# Side-chain changes in a minibinder against a Ralstonia type III effector protein

The target was a type III effector protein from Ralstonia.

Target sequence: MPIETRYTNIYVQSVDNTPAALETFKQDAHQALDRLNSRQVGNQLLSELGELCRARRHKITIQELKPHQEPYSLPVLSRHQIEAYGIQDFDENRAKACELAEKRSGLFGKKPGKGASVIVRWSMDHSSMTFNANGSPTGTGPSPVDKISQLAHELIHAKHMLAGTWEGRWGDDRDPDTPAGQEELRAVGLGTYAYAETGEPSENAIRDEHGLSLRRKF

Starting binder sequence: SDAENAAQIRALADDLQKRAAEVLASGSKEAAEALLKEVEAAQDYVLNYGNHFFVESGLIAEGKKILKELNKIKRELLKLIRDHEKGIAKL

Folding the sequences together gives this model.
């Protein structure tokens, strides 16, 4: 069962269901979250996540990755949404959560959805994508600094899901002409999504404040 | 392993079903409310975390069956709670 971190409404779940494994993963999550929180943009991100979770009665759970898996985020229904919609099936849960996590039609055009709770898949021990000084991928490997940028990337998607503005459901996330591609551009903070333009936390803004190379591609 | 995690979830569901039968036989509203919280926590765990265990182990039908069993337990406990509240309201 997931346990709460010292960051309210942020929970953790280890791969192994033992108390020792859960405590170890909780400490990994705290180390990464504390480092994010230590700088301006990361602090802004965590503050915004806390407010959205509180205001909308959602939660974030950081679930430990298996060694060969890539990090990702997915929306899931909060307890009150399961009750309100009567959802009892995996596929129905996922489909309704995705719907709530994206913008919806309103009387005067599109507006934020109600949002959803979020599962963030991540681990400290995962091999991560590395980037050169030009922001281009150079392979995979362990890197303590890049581990927090991966968590930040997934927490940014989580913020969009909590807020009901997530666009990653449709299209190809490698194609900028699709909603999924736009969601990745927004999460990385490329082009018109740069932090200087939007004031919205992005992976590159967090990379910059930690002295990491900026990404040029998503 | 994912098969072991799926089996632990099955064992949890079987334990909750056994304990629900005892609570329903007792007629205790307080015991029903306490067990209902555990059933809801199990539902959340299966729906939000357990899905990939069942998929990766090839047991998705078992996972769906567990969800139906938990929902039945929840309905039975809620009925006991509501029947008890109706009895109190008539007094």

All structures and effects on binding described here were computed, and only experiments could confirm them.

1. The first variant was Asn51Tyr, in the binder's second helix, where the asparagine rested against the target's Phe90. Predicted affinity increased, and this became the current lead. The tyrosine kept the Phe90 contact and also reached the target's Arg94, packing against it and forming a hydrogen bond. A larger ring with a polar tip probably suited this pairing of aromatic and charged neighbours, even though binder Glu56 lost its salt bridge to target Lys66.

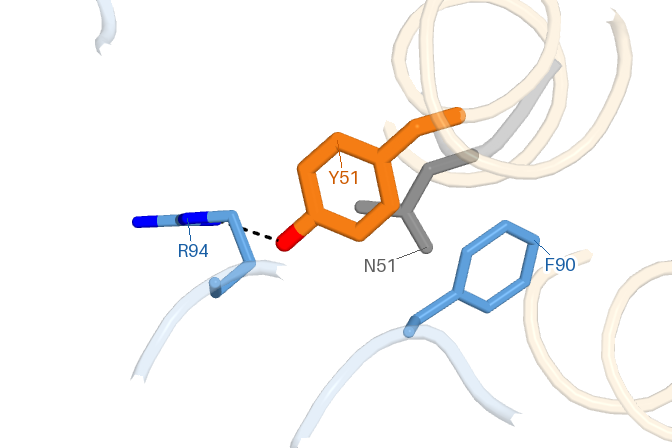
Asn51Tyr, with the old side chain in gray, the new one in orange, and target Phe90 and Arg94 in blue. Each close-up shows one of several predicted models, with close polar atoms joined by dashes; the description keeps to bonds found in a majority of the models.

2. Ala41Ser + His52Thr altered the same helix. Ala41 had no lasting contact, while His52 lay against the target's Tyr72 and hydrogen-bonded to it. The pair was expected to enhance affinity, and both changes joined the current lead. Thr52 hydrogen-bonded to target Gln63 and packed against Arg121, while Ser41 only grazed target Arg79. The new contacts may have outweighed the lost salt bridges from binder Asp44 and Lys64, but neither change was tested alone.

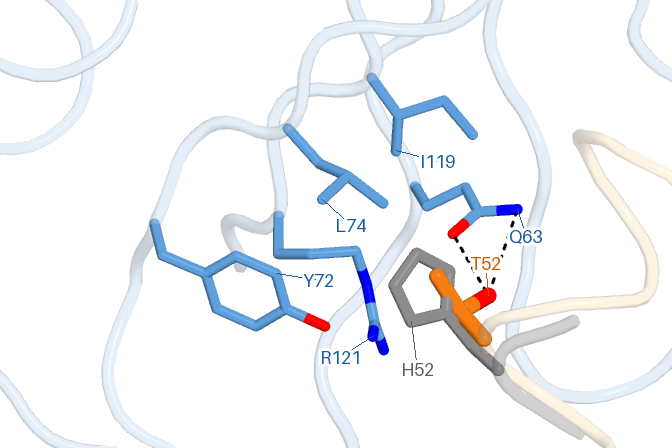
His52Thr among target Gln63, Tyr72 and Arg121.

3. In Asn5Leu + Val46Tyr, the original asparagine, in helix 1, hydrogen-bonded to the backbone of target Val15, and the valine, in helix 2, sat against target Phe90. Predicted affinity decreased, so the variant was dropped. Leu5 found no stable partner, and Tyr46 hardly met Phe90 despite its size. A leucine side chain cannot form hydrogen bonds, and tyrosine may have fitted poorly in the valine's space, so either could have been responsible.

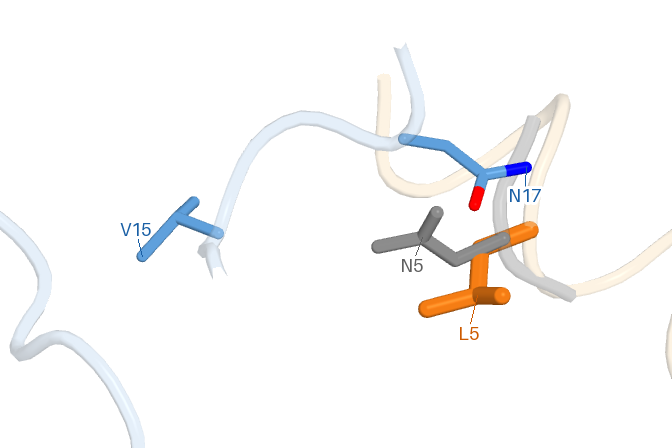
Asn5Leu beside target Val15 and Asn17.

4. Asp2Ser + Asp44Ile replaced two acidic residues. Asp2, in helix 1, formed a salt bridge with target Lys66, and Asp44, in helix 2, leaned on target Ile82. Predicted affinity increased, and both changes were carried into the current lead. Ile44 packed against Arg79 as well as Ile82 on the target, whereas Ser2 gave up the salt bridge and just brushed target Val15. Isoleucine plausibly matched Ile82 and the arginine's aliphatic stem better than a carboxylate did, although the serine's share could not be separated.

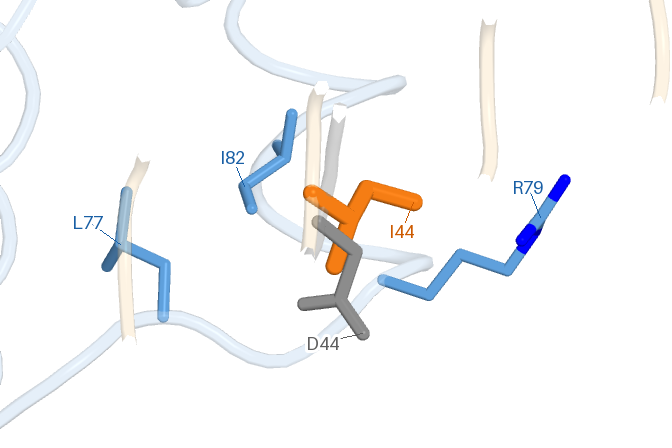
Asp44Ile with target Leu77, Arg79 and Ile82.

5. Next came Tyr51Met + Lys74His. In the current lead, Tyr51 lay against target Leu74, Phe90 and Arg94, while the binder's Lys74, in helix 3, had no persistent partner. This variant was expected to reduce affinity sharply and was set aside. Met51 retained only Phe90, and His74 likewise stayed unengaged. Binder Leu47 also lost its contact with target Ile87 and its backbone hydrogen bond to Asn93. Removing the broad ring probably mattered, though a cost from the histidine could not be excluded.

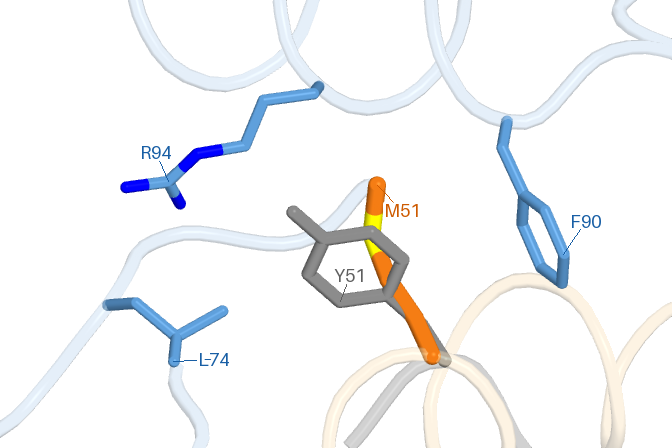
Tyr51Met next to target Leu74, Phe90 and Arg94.

6. Lys37Glu + Val46Ile involved two helix 2 residues, a lysine that skimmed target Arg79 and the valine on target Phe90. Predicted affinity was essentially unchanged, and the current lead stayed. Glu37 formed a salt bridge with Arg79, and Ile46 preserved the Phe90 contact. Position 46 apparently accepted a slightly larger aliphatic group. The added charge pair brought no evident benefit, perhaps because pairing charges also means stripping water from them.

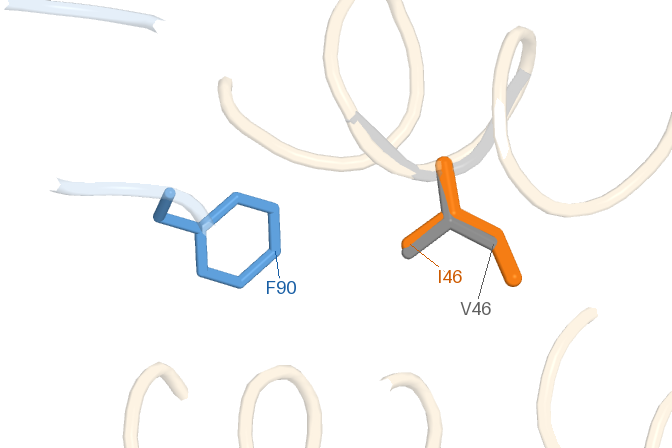
Val46Ile beside target Phe90.

7. Before Gln8Asn + Glu56Tyr, Gln8 in helix 1 touched and hydrogen-bonded to target Asn17, and Glu56 in helix 2 made a hydrogen bond to target Gln69 and a salt bridge to Arg121. A large decrease in predicted affinity ruled the variant out. The shorter Asn8 scarcely reached Asn17, and Tyr56 lay against target Tyr72 and Arg121 without the glutamate's polar bonds. Aromatic packing may have been a poor substitute for charge pairing here, but both positions lost polar contacts.

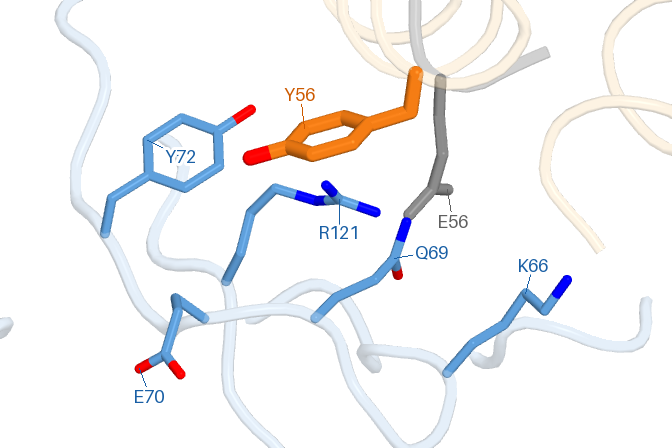
Glu56Tyr with target Lys66, Gln69, Tyr72 and Arg121.

8. Asn5Gln + Gln8Glu changed two helix 1 residues that hydrogen-bonded to target Asn17, with Asn5 also bonding to the backbone of target Val15. Little difference in affinity was predicted, and neither change was kept. Gln5 bonded to the target backbone at Ser14 and Val15 and rested on Val15, while Glu8 maintained a hydrogen bond to Asn17. This stretch of the target seemed to accept alternative polar side chains that could still reach it.

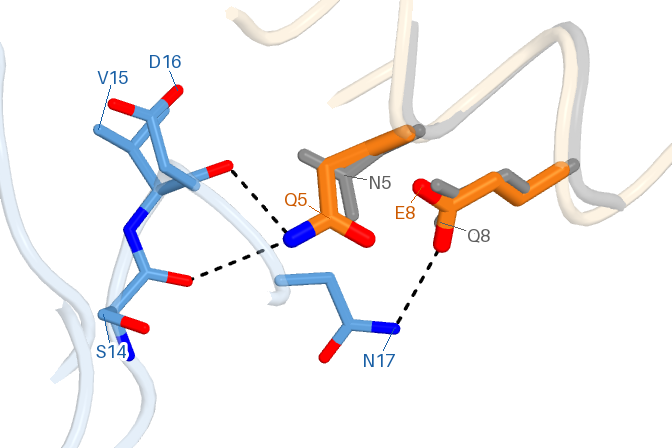
Asn5Gln + Gln8Glu along target Ser14, Val15, Asp16 and Asn17.

9. The next variant was Asn48Trp + Lys64Met. Asn48, in helix 2, touched target Val76 and hydrogen-bonded to Asn93 and the Leu77 backbone, while Lys64, in helix 3, lay on target Phe90. Predicted affinity decreased greatly, and the current lead was retained. Trp48 kept Val76 and the Leu77 bond and spread onto target Lys59, Ser78 and Ser117, while Met64 touched target Asp89 and Phe90. However, the bond to Asn93 disappeared, binder Leu47 lost its packing against target Ile87 and Asn93, and binder Tyr51 lost target Leu74. The bulky indole may have gained surface at its neighbours' expense.

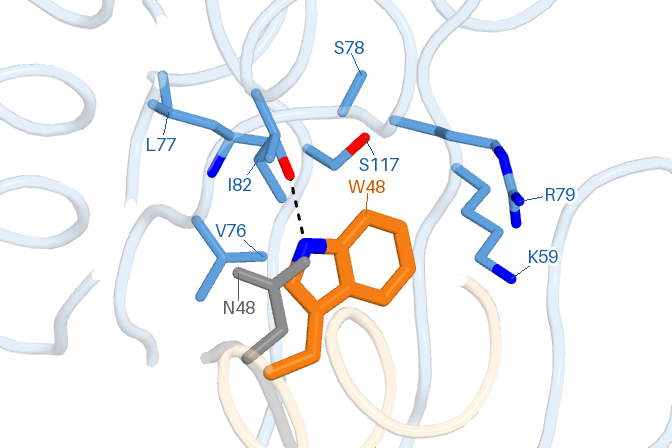
Asn48Trp among target Lys59, Val76, Leu77, Ser78 and Ser117.

10. Gln8Val + Leu47Pro replaced the glutamine on target Asn17 and a helix 2 leucine nestled among target Ile82, Ile87, Asp89, Phe90 and Asn93. The pair was expected to reduce affinity substantially and was discarded. Pro47 touched only Phe90, without the leucine's backbone hydrogen bond to Asn93, and Val8 made only glancing contact with Asn17. Proline probably left the leucine's space underfilled and may have strained the helix, with the lost hydrogen bond at position 8 possibly adding to the cost.

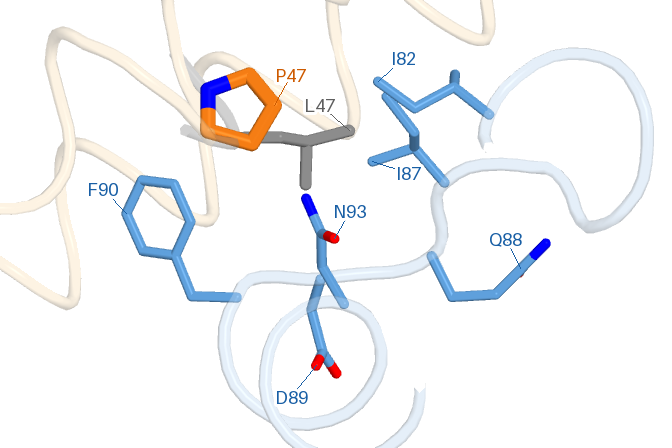
Leu47Pro with target Ile82, Ile87, Asp89, Phe90 and Asn93.

11. In Tyr51Pro + Ile60Thr, both original residues contacted target Phe90, the isoleucine from helix 3, and the tyrosine also covered target Leu74 and Arg94. Predicted affinity decreased steeply, leaving the current lead in place. Pro51 held only Phe90, which Thr60 barely reached, and binder Leu47 came away from target Phe90 and Asn93. Smaller side chains and a proline within the helix likely loosened the whole cluster.

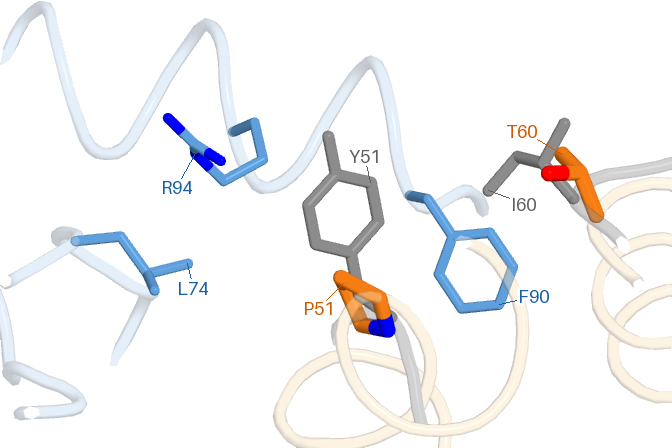
Tyr51Pro + Ile60Thr around target Leu74, Phe90 and Arg94.

12. Tyr49Thr + Thr52His lay in helix 2. Tyr49 packed against target Pro2, Thr61 and Ile119 and hydrogen-bonded to Lys59 and Thr61, while Thr52 engaged target Gln63 and Arg121. Predicted affinity held about level, and the variant was not adopted. Thr49 touched target Pro2 and Gln13, with a backbone hydrogen bond to Gln63. The restored His52 packed against target Gln63, Tyr72 and Arg121 and hydrogen-bonded to the latter two. Its contacts may have offset those the tyrosine lost, so the preferred residue at 52 could depend on its neighbours.

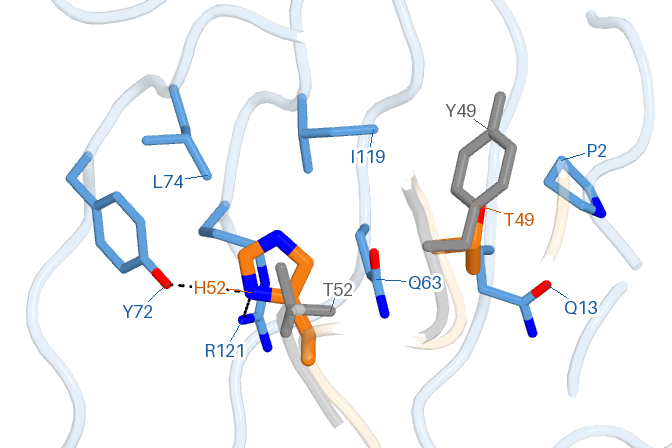
Tyr49Thr + Thr52His with target Pro2, Gln13, Gln63, Tyr72, Ile119 and Arg121.

13. Asn5Val + Ile60Thr exchanged the asparagine bonded to target Val15 and Asn17, and the isoleucine on target Phe90. The changes were expected to reduce affinity and were not kept. Val5 touched Val15 without hydrogen bonding, Thr60 still met Phe90, and binder Tyr49 lost its bond to target Thr61. As with leucine, losing polar contacts at position 5 was a plausible cause, although threonine may also have been a poorer partner for the phenyl ring.

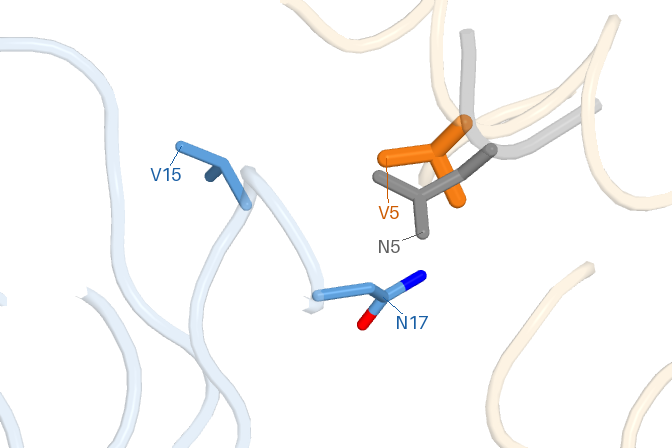
Asn5Val near target Val15 and Asn17.

14. Ile60Leu + Lys64Ile varied two helix 3 residues that both rested on target Phe90. There was no appreciable shift in predicted affinity, and the current lead stood. Both replacements stayed against the ring, suggesting that this side of Phe90 needed aliphatic surface more than a particular shape or the lysine's charge.

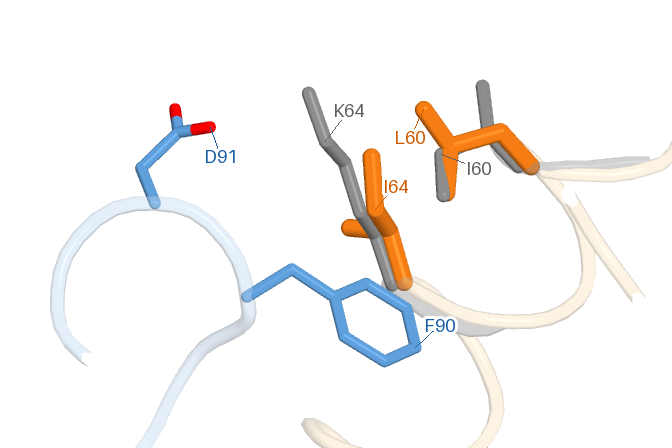
Ile60Leu + Lys64Ile beside target Phe90 and Asp91.

15. Tyr51Met was then made alone, replacing the ring that spanned target Leu74, Phe90 and Arg94. Predicted affinity decreased, and the tyrosine was retained. Methionine reached Phe90 and Arg94 but missed Leu74, consistent with a flexible chain covering this patch less well than a ring. The decrease was smaller than with Tyr51Met + Lys74His, which suggested an added cost from the histidine that its own contacts did not explain.

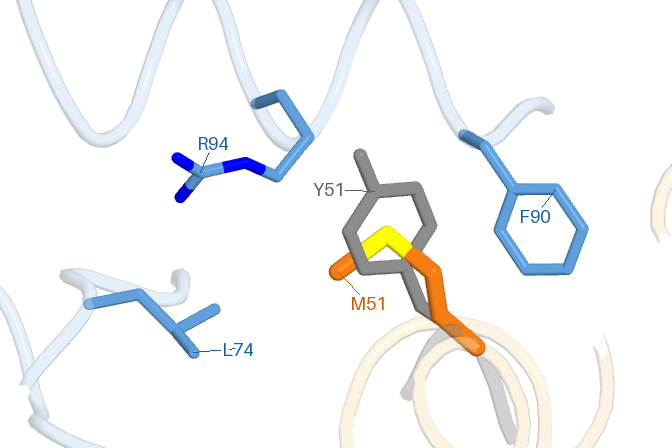
Tyr51Met as a single change, with target Leu74, Phe90 and Arg94.

The best design overall was variant 4, carrying Asp2Ser + Ala41Ser + Asp44Ile + Asn51Tyr + His52Thr. Its predicted affinity was much greater than that of the starting binder, and its interface was modelled with confidence.

Final binder sequence: SSAENAAQIRALADDLQKRAAEVLASGSKEAAEALLKEVESAQIYVLNYGYTFFVESGLIAEGKKILKELNKIKRELLKLIRDHEKGIAKL

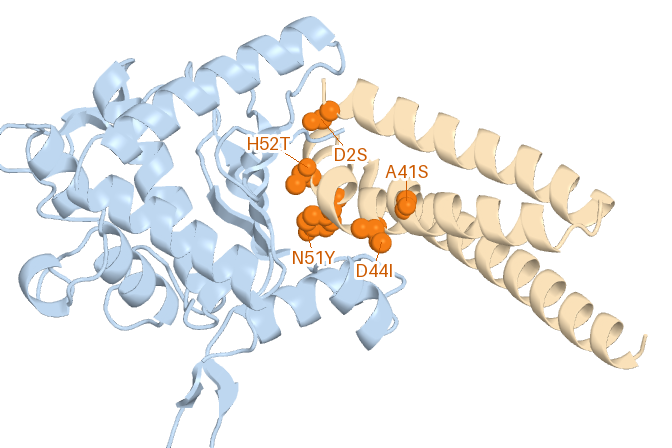
The whole final complex, with the target in pale blue, the binder in pale orange, and side chains that differ from the start as orange spheres.

The predictions favored a binder that surrounded target Phe90 and its neighbours, chiefly from helix 2. The clearest preference was for tyrosine at binder position 51, reaching target Leu74 and Arg94. Evidence from paired changes also supported leucine at 47 and isoleucine at 44 against target Ile82, with medium-sized aliphatic side chains at binder positions 46 and 60, and either lysine or isoleucine at 64.

Around that core, the predictions favored polar binder residues: a compact asparagine at 48, glutamate at 56 facing target Arg121, and side chains at 5 and 8 able to hydrogen-bond to the target's Val15 to Asn17 loop. Binder positions 49 and 52 fared similarly as tyrosine with threonine or as threonine with histidine. The disfavored variants put proline into helix 2, placed bulky aromatics at 46, 48 or 56, removed the ring at 51, or gave up the hydrogen bonds at 5 or 8. Extra contacts or an extra salt bridge did not reliably increase predicted affinity.